The target is a DUF523 domain-containing protein from Bacteria, and the binder is a 90-residue minibinder.

Target sequence: MLLGVESEARERETVLVSACLLGRPCRYDGRSRPDEPLARALEAEGVAVLGFCPEEEGGLPTPRPPASLTGEGAAAVLDGHGRVLTDGGADVTAAFVAGAEAALAACRAHLVRRAFLKERSPSCGVETTHVAGARVEGRGVTTELLARAGLCVEGVEGGSEGD

Starting binder sequence: NEEIRRFTFYNLLILALAELYDSGSEEAYDELLKVIPKALKDENYRELFRNMMKNKARKYPKLVDVIREAYERETDPKVKEALKEILEAQ

Predicted structure:
Amino acid sequence: MLLGVESEARERETVLVSACLLGRPCRYDGRSRPDEPLARALEAEGVAVLGFCPEEEGGLPTPRPPASLTGEGAAAVLDGHGRVLTDGGADVTAAFVAGAEAALAACRAHLVRRAFLKERSPSCGVETTHVAGARVEGRGVTTELLARAGLCVEGVEGGSEGD
Amino acid sequence: NEEIRRFTFYNLLILALAELYDSGSEEAYDELLKVIPKALKDENYRELFRNMMKNKARKYPKLVDVIREAYERETDPKVKEALKEILEAQ
Repeated sequence: MLLGVESEARERETVLVSACLLGRPCRYDGRSRPDEPLARALEAEGVAVLGFCPEEEGGLPTPRPPASLTGEGAAAVLDGHGRVLTDGGADVTAAFVAGAEAALAACRAHLVRRAFLKERSPSCGVETTHVAGARVEGRGVTTELLARAGLCVEGVEGGSEGD
Repeated sequence: NEEIRRFTFYNLLILALAELYDSGSEEAYDELLKVIPKALKDENYRELFRNMMKNKARKYPKLVDVIREAYERETDPKVKEALKEILEAQ
């Protein structure tokens, strides 16, 4: 039995979605960003949805201090030359890498080919992330790993702030 | 970084074993009983492992049985306290 995927047809595609976009209150501030248009579009496609929060899966609590990548970005983090630091200076690199690896493992276990990840995140950003405390163009750590593995990753801004 | 790789390896191993145990593997129970306390001995990552285990036990409630047995057997005070905290979060 694969990891928690419910598929009565066995051919149903599973997609990975940042848990906060599905309404789970797992963002660093304890809130969510449910995206109703995304939810409706995926339902209309008939795909199974696997919600995932790499930061929680990597062992970070919710809520938690916000974090940023060091200047070389997500690829450097995965290559062992960069770090992820909270605003207070705590090193959370291990948590971010472990969460990214867990996301990839879940994708492989569920035969996921597409992921919809929350933009402006040091873990999930697809075109925008946080480096040295600033929003910049670039990928989050999880996005970088999934892209290296050949997944199609799409960035989603998310809906109104929620809990 | 060898420490980060070891940390991520234990996280993935525990996840895979949790799935096997949830599916009925008795061998996975025995392995989890060894691996979970061993992961918690790492002073640098103990807090992260504790949080990971809280999340995994929420997803895989059968893990509570393993964690309780590990708690009863554990003699290292810091590991025993971490196991207790995981159980109390359930």

Everything below about structure and binding comes from computer prediction; nobody has measured any of it at the bench.

The first mutant carried two substitutions in the starting binder, F to L at position 7 and L to S at position 48. It was predicted to be the weaker binder, so the starting binder remained the working design. Position 7 is on the binder's first helix, where F had lain against the target's A94 and A98; L kept only A94. Position 48 is on the third helix, where L had covered the target's G59 and A95, and S was left with a faint touch on G59. A likely reason is lost nonpolar surface, since both new side chains are smaller, but the pair can't be split into separate contributions. A new predicted salt bridge from the binder's K59 to the target's E57 didn't make up for it.

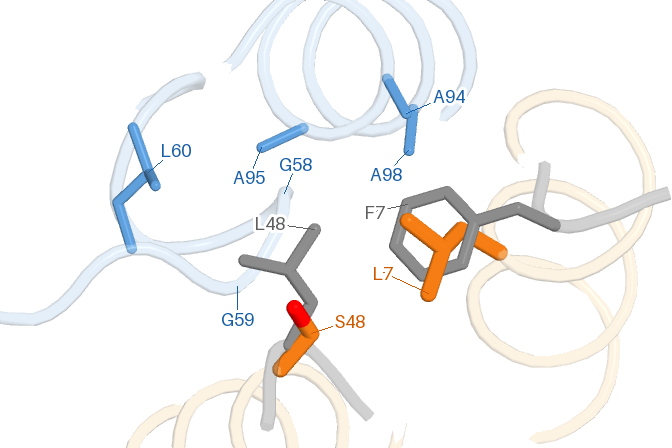
Close-up of F to L at position 7 and L to S at position 48, with the old side chains in gray, the new ones in orange and target residues including G59, A94, A95 and A98 in blue. In every panel, a dashed line is a polar contact in that particular model; the text follows the consensus of the predictions, so the two can differ.

Next came F to W at position 7, alone. The predicted outcome was a large loss of binding to the target, and the substitution was dropped. The F being replaced sat against A94 and A98 of the target. With W there, the model didn't settle on a trustworthy placement, so there are no new contacts worth reading. W is aromatic like F but considerably bigger, and my inference is that this spot has little room for the extra bulk.

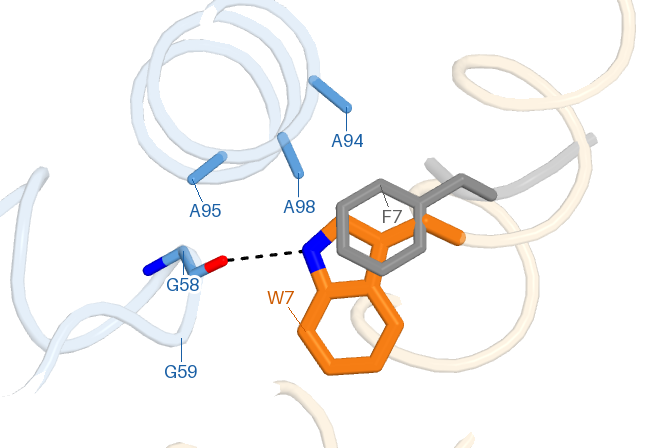
Close-up of F to W at position 7, with the target's G58, G59, A94, A95 and A98 drawn.

The third mutant had E to M at position 19. Its predicted consequence was weakened binding, and the working design stayed as it was. Position 19 is toward the far end of the first helix, and E had no lasting contact with the target there. M managed only a marginal touch on the target's A109. Those contacts don't explain the drop; all they show is that a longer nonpolar side chain found very little to hold.

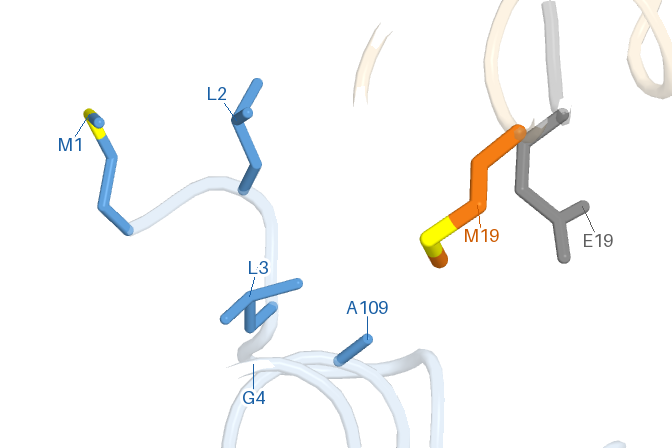
Close-up of E to M at position 19, with target residues M1 to G4 and A109 drawn.

Then L to Q at position 48 was tried by itself. Predicted binding dropped, and L stayed. Q still reached G59, A94 and A95 of the target, but only lightly, where L had made firm contact with G59 and A95. Elsewhere, the binder's M52 picked up G59 while its T8 lost V97. Q is polar, and the likely problem is that it gains little from a patch made of glycine and alanine.

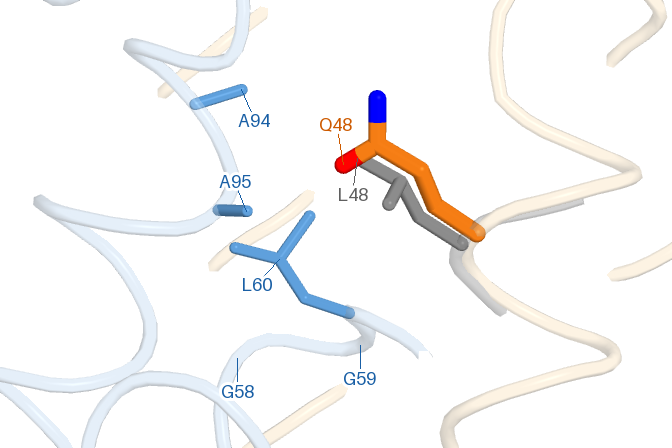
Close-up of L to Q at position 48, with the target's G58, G59, L60, A94 and A95 drawn.

With L to Y at position 12, the working design was predicted to remain the better binder, by a large margin. Position 12 is on the first helix, and L had rested against the target's E101. Y swapped that contact for one with A105, and the binder's I4 lost its contact with T93. Y is larger and carries a polar hydroxyl; the inference is that its size shifted the contacts here rather than adding to them. The substitution was not kept.

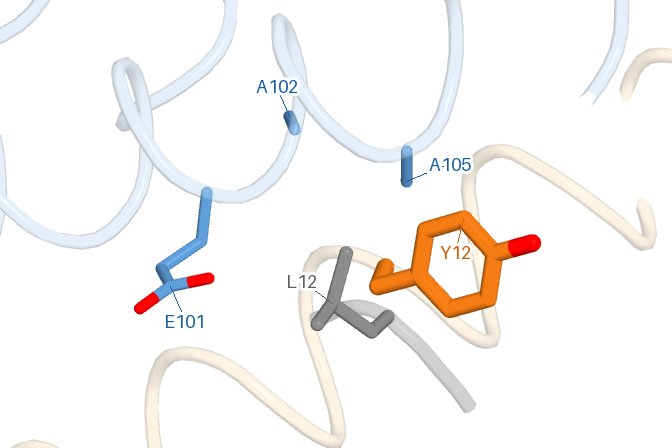
Close-up of L to Y at position 12, with the target's E101, A102 and A105 drawn.

Position 19 came up again, this time as E to R. This mutant was predicted to be the weaker binder, and the working design didn't change. R reversed the charge of E, yet it ended up with the same sort of marginal touch on A109 that M had made, and no salt bridge to the target appeared. Again the contacts leave the loss unexplained.

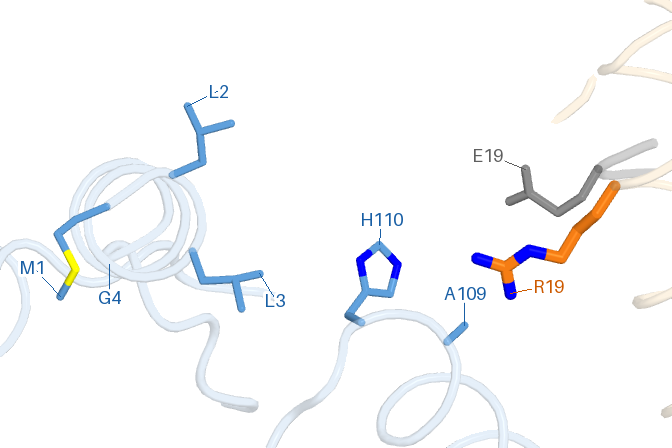
Close-up of E to R at position 19, with target residues M1 to G4, A109 and H110 drawn.

The next mutant combined L to S at position 12 with Y to H at position 45. The predicted outcome was a loss of binding to the target, so neither was carried forward. S barely reached E101, which L had contacted properly. Position 45 is in a loop of the binder, and H only grazed the target's A94, where Y had lain firmly against it. Both sites probably suffered from the smaller side chain, though the result belongs to the pair. A new predicted salt bridge between the binder's K56 and the target's E57 didn't rescue it.

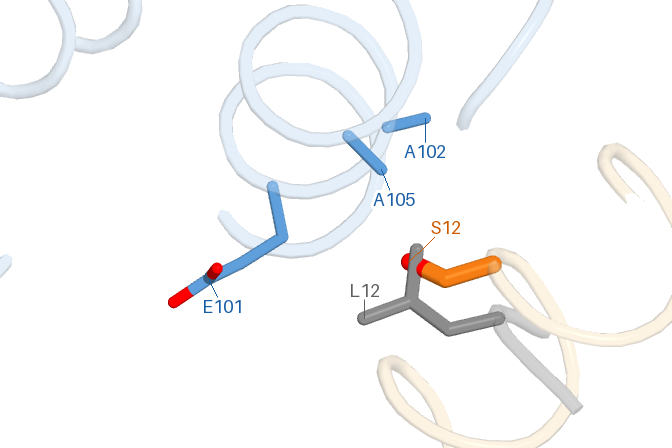
Close-up of L to S at position 12, with the target's E101, A102 and A105 drawn.

After that, E to N at position 19 was paired with L to E at position 48. The predicted consequence was weakened binding, and the working design stood. N had no steady contact with the target, just like the E before it. At position 48, E kept only a slight touch on G59 and gave up A95. A charged side chain is a poor match for a glycine and alanine surface, which may be the reason, but the two substitutions were never separated.

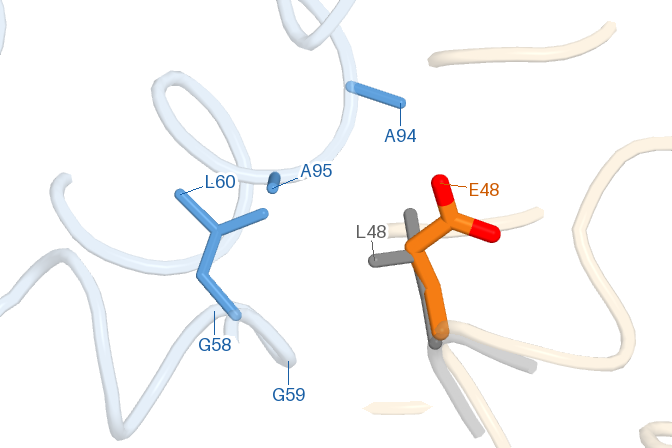
Close-up of L to E at position 48, with the target's G58, G59, L60, A94 and A95 drawn.

Another pair followed: E to Y at position 19 and N to L at position 51. Predicted binding dropped, and by a lot, so both were discarded. Position 51 is on the third helix, where the side chain of N had hydrogen-bonded to the backbone of the target's G59 and also lain against that residue. L can't make a hydrogen bond through its side chain, which may well have mattered. Still, the model gave no dependable placement for either new residue, and the pair can't be untangled.

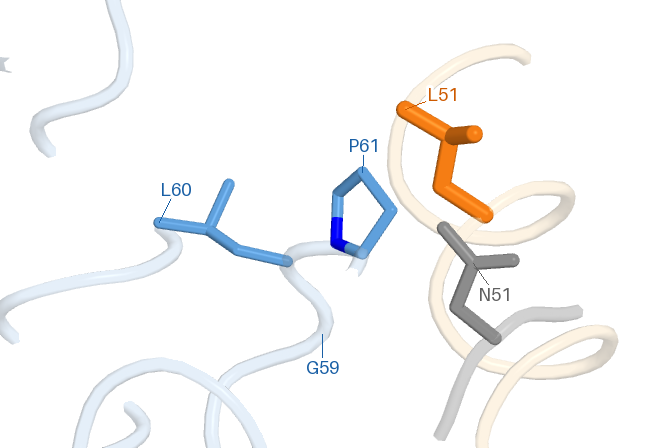
Close-up of N to L at position 51, with the target's G59, L60 and P61 drawn.

With L to V at position 48, the working design was predicted to remain much the better binder. This is a mild-looking change, one nonpolar side chain for a slightly smaller one, at the residue that covered G59 and A95. The model no longer placed the new residue reliably, so the contacts can't say why the loss was so large. L stayed.

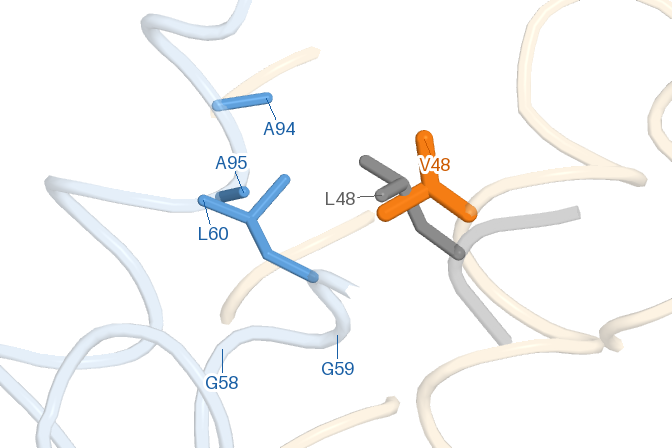
Close-up of L to V at position 48, with the target's G58, G59, L60, A94 and A95 drawn.

Back at position 7, the next mutant had F to Y. It was predicted to be the stronger binder, and it became the working design. Y kept F's contacts with A94 and A98, added one with G58, and its side chain hydrogen-bonded to the backbone of G58. The likely reason is that Y keeps the aromatic ring and adds a polar hydroxyl. Around it, the binder's N11 gained a hydrogen bond to the backbone of the target's E57, while N51 lost its bond to G59.

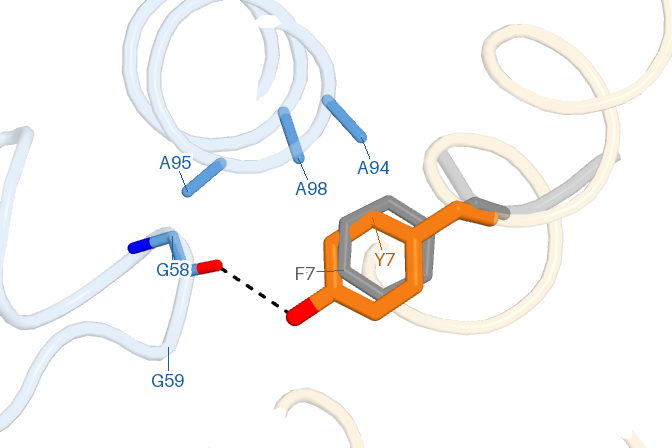
Close-up of F to Y at position 7, with the target's G58, G59, A94, A95 and A98 drawn.

T to V at position 8, one residue further along the first helix, was built on that design. The predicted outcome was a gain in binding to the target, and V was carried forward. T had been touching A98 and E101 of the target; V held both and added V97. V is nonpolar where T has a hydroxyl, which probably suits V97 and A98 better.

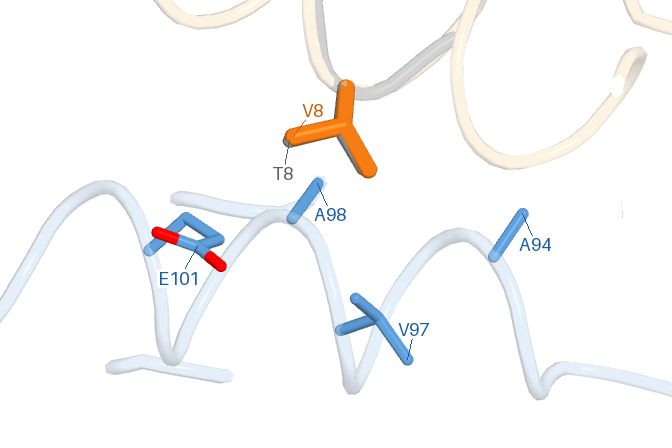
Close-up of T to V at position 8, with the target's A94, V97, A98 and E101 drawn.

Then came N to A at position 55, on the third helix. The predicted consequence was strongly weakened binding, and N was retained. In the working design, N's side chain hydrogen-bonded to the backbones of the target's E56 and L60. A can't do that, and only grazed E56. The binder's N51 recovered its hydrogen bond to G59, and R58 formed a salt bridge with E56, but K59 lost its own with E57. Losing N's hydrogen bonds is the likeliest cause.

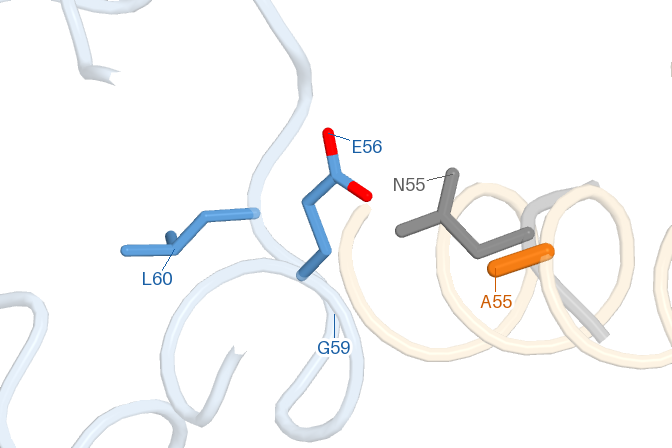
Close-up of N to A at position 55, with the target's E56, G59 and L60 drawn.

For L to V at position 15, on the first helix, predicted binding dropped, and the working design was left alone. L had only brushed the target's A102, and the shorter V lost even that. The binder's N55 also lost its hydrogen bond to L60. The direct change is small, so the contacts explain this loss only in part.

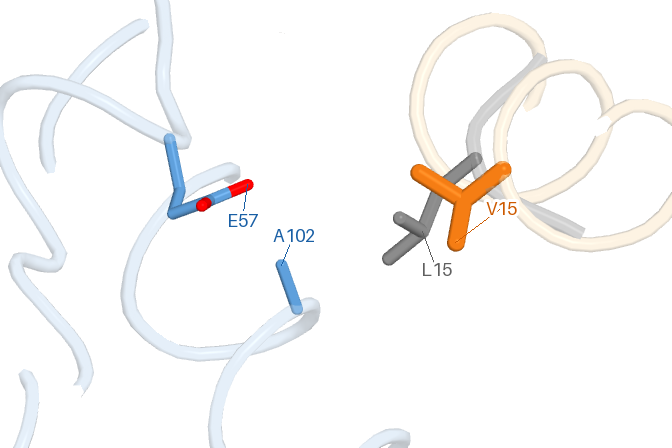
Close-up of L to V at position 15, with the target's E57 and A102 drawn.

With K to Q at position 56 and L to F at position 63 made together, the working design was predicted to be outperformed, and the double mutant took its place. K, on the third helix, had formed a salt bridge with the target's E57; Q is uncharged and barely touched it. Position 63, on the fourth helix, had no steady target contact before or after. N51 regained its hydrogen bond to G59, while N55 lost the one to L60 and L48 lost its contact with G59. That mixed picture doesn't account for the gain, and neither substitution can claim it alone.

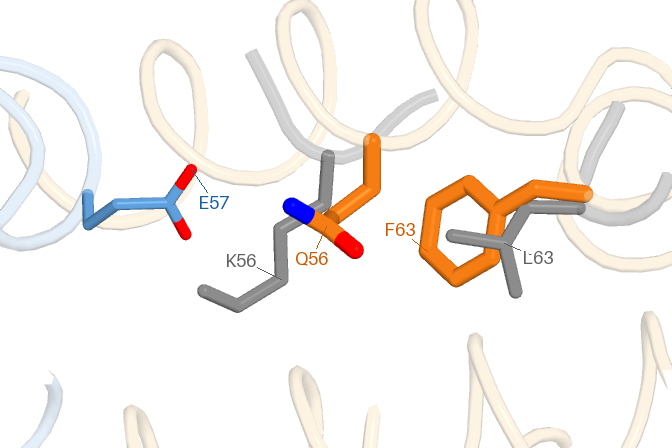
Close-up of K to Q at position 56 and L to F at position 63, with the target's E57 drawn.

The last mutant had N to Y at position 11, on the first helix. It was predicted to be by far the weaker binder, and N stayed. On paper Y looked good: it kept the hydrogen bond to the backbone of E57 and the contact with A98, and added E57, G58 and A102. The contacts therefore don't explain the loss. Y's much greater bulk may carry a cost that a contact list doesn't show.

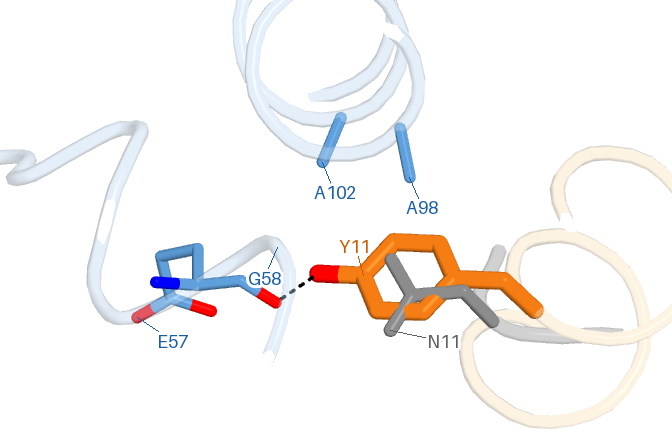
Close-up of N to Y at position 11, with the target's E57, G58, A98 and A102 drawn.

That leaves the double mutant at positions 56 and 63 as the overall best. It differs from the starting binder by F to Y at 7, T to V at 8, K to Q at 56 and L to F at 63, and it is predicted to bind far better than the start.

Final binder sequence: NEEIRRYVFYNLLILALAELYDSGSEEAYDELLKVIPKALKDENYRELFRNMMKNQARKYPKFVDVIREAYERETDPKVKEALKEILEAQ

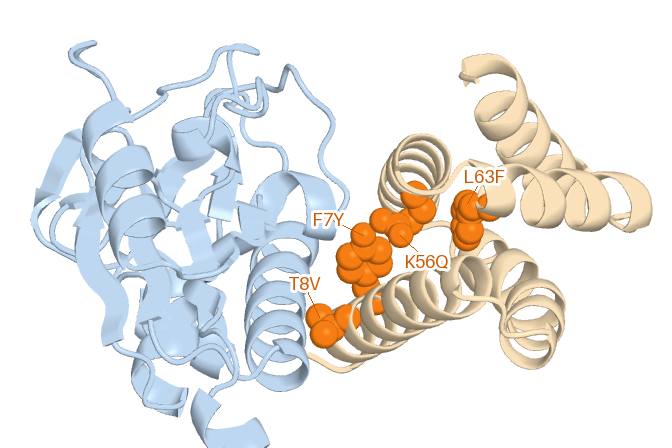
The whole final complex, with the target in pale blue, the binder in pale orange and the side chains that differ from the start as orange spheres.

So what does this target want from a binder, as far as the predictions go? They favor a first helix that lays modest, mostly nonpolar side chains along the target's alanine-rich helix, from T93 to A102. Position 7 wants an aromatic ring with a hydroxyl: Y beat F, while W was much worse. Position 8 favors V over T. Position 12 favors L; Y cost a lot, and S did poorly alongside a change at 45. Position 11 favors the compact, polar N, whose side chain reaches the backbone of E57, and extra contacts from a bigger residue there were no guarantee of anything.

On the third helix, L at 48 is the one to keep. Q and V both lost on their own, and S and E lost in pairs, so being nonpolar isn't enough by itself. N at 55 matters for its hydrogen bonds to the target's backbone around E56. N at 51 plays a similar part at G59, though its only replacement was tested together with another change. Y at 45 also looks worth keeping, with the same caveat.

Away from the main contacts, I'd leave E at 19, since M and R each lowered predicted binding there, and L at 15. The salt bridge from position 56 to E57 seems dispensable, at least when F is at 63. Above all, the predictions advise against oversized side chains at 7, 11 and 12, and against polar or charged ones at 48.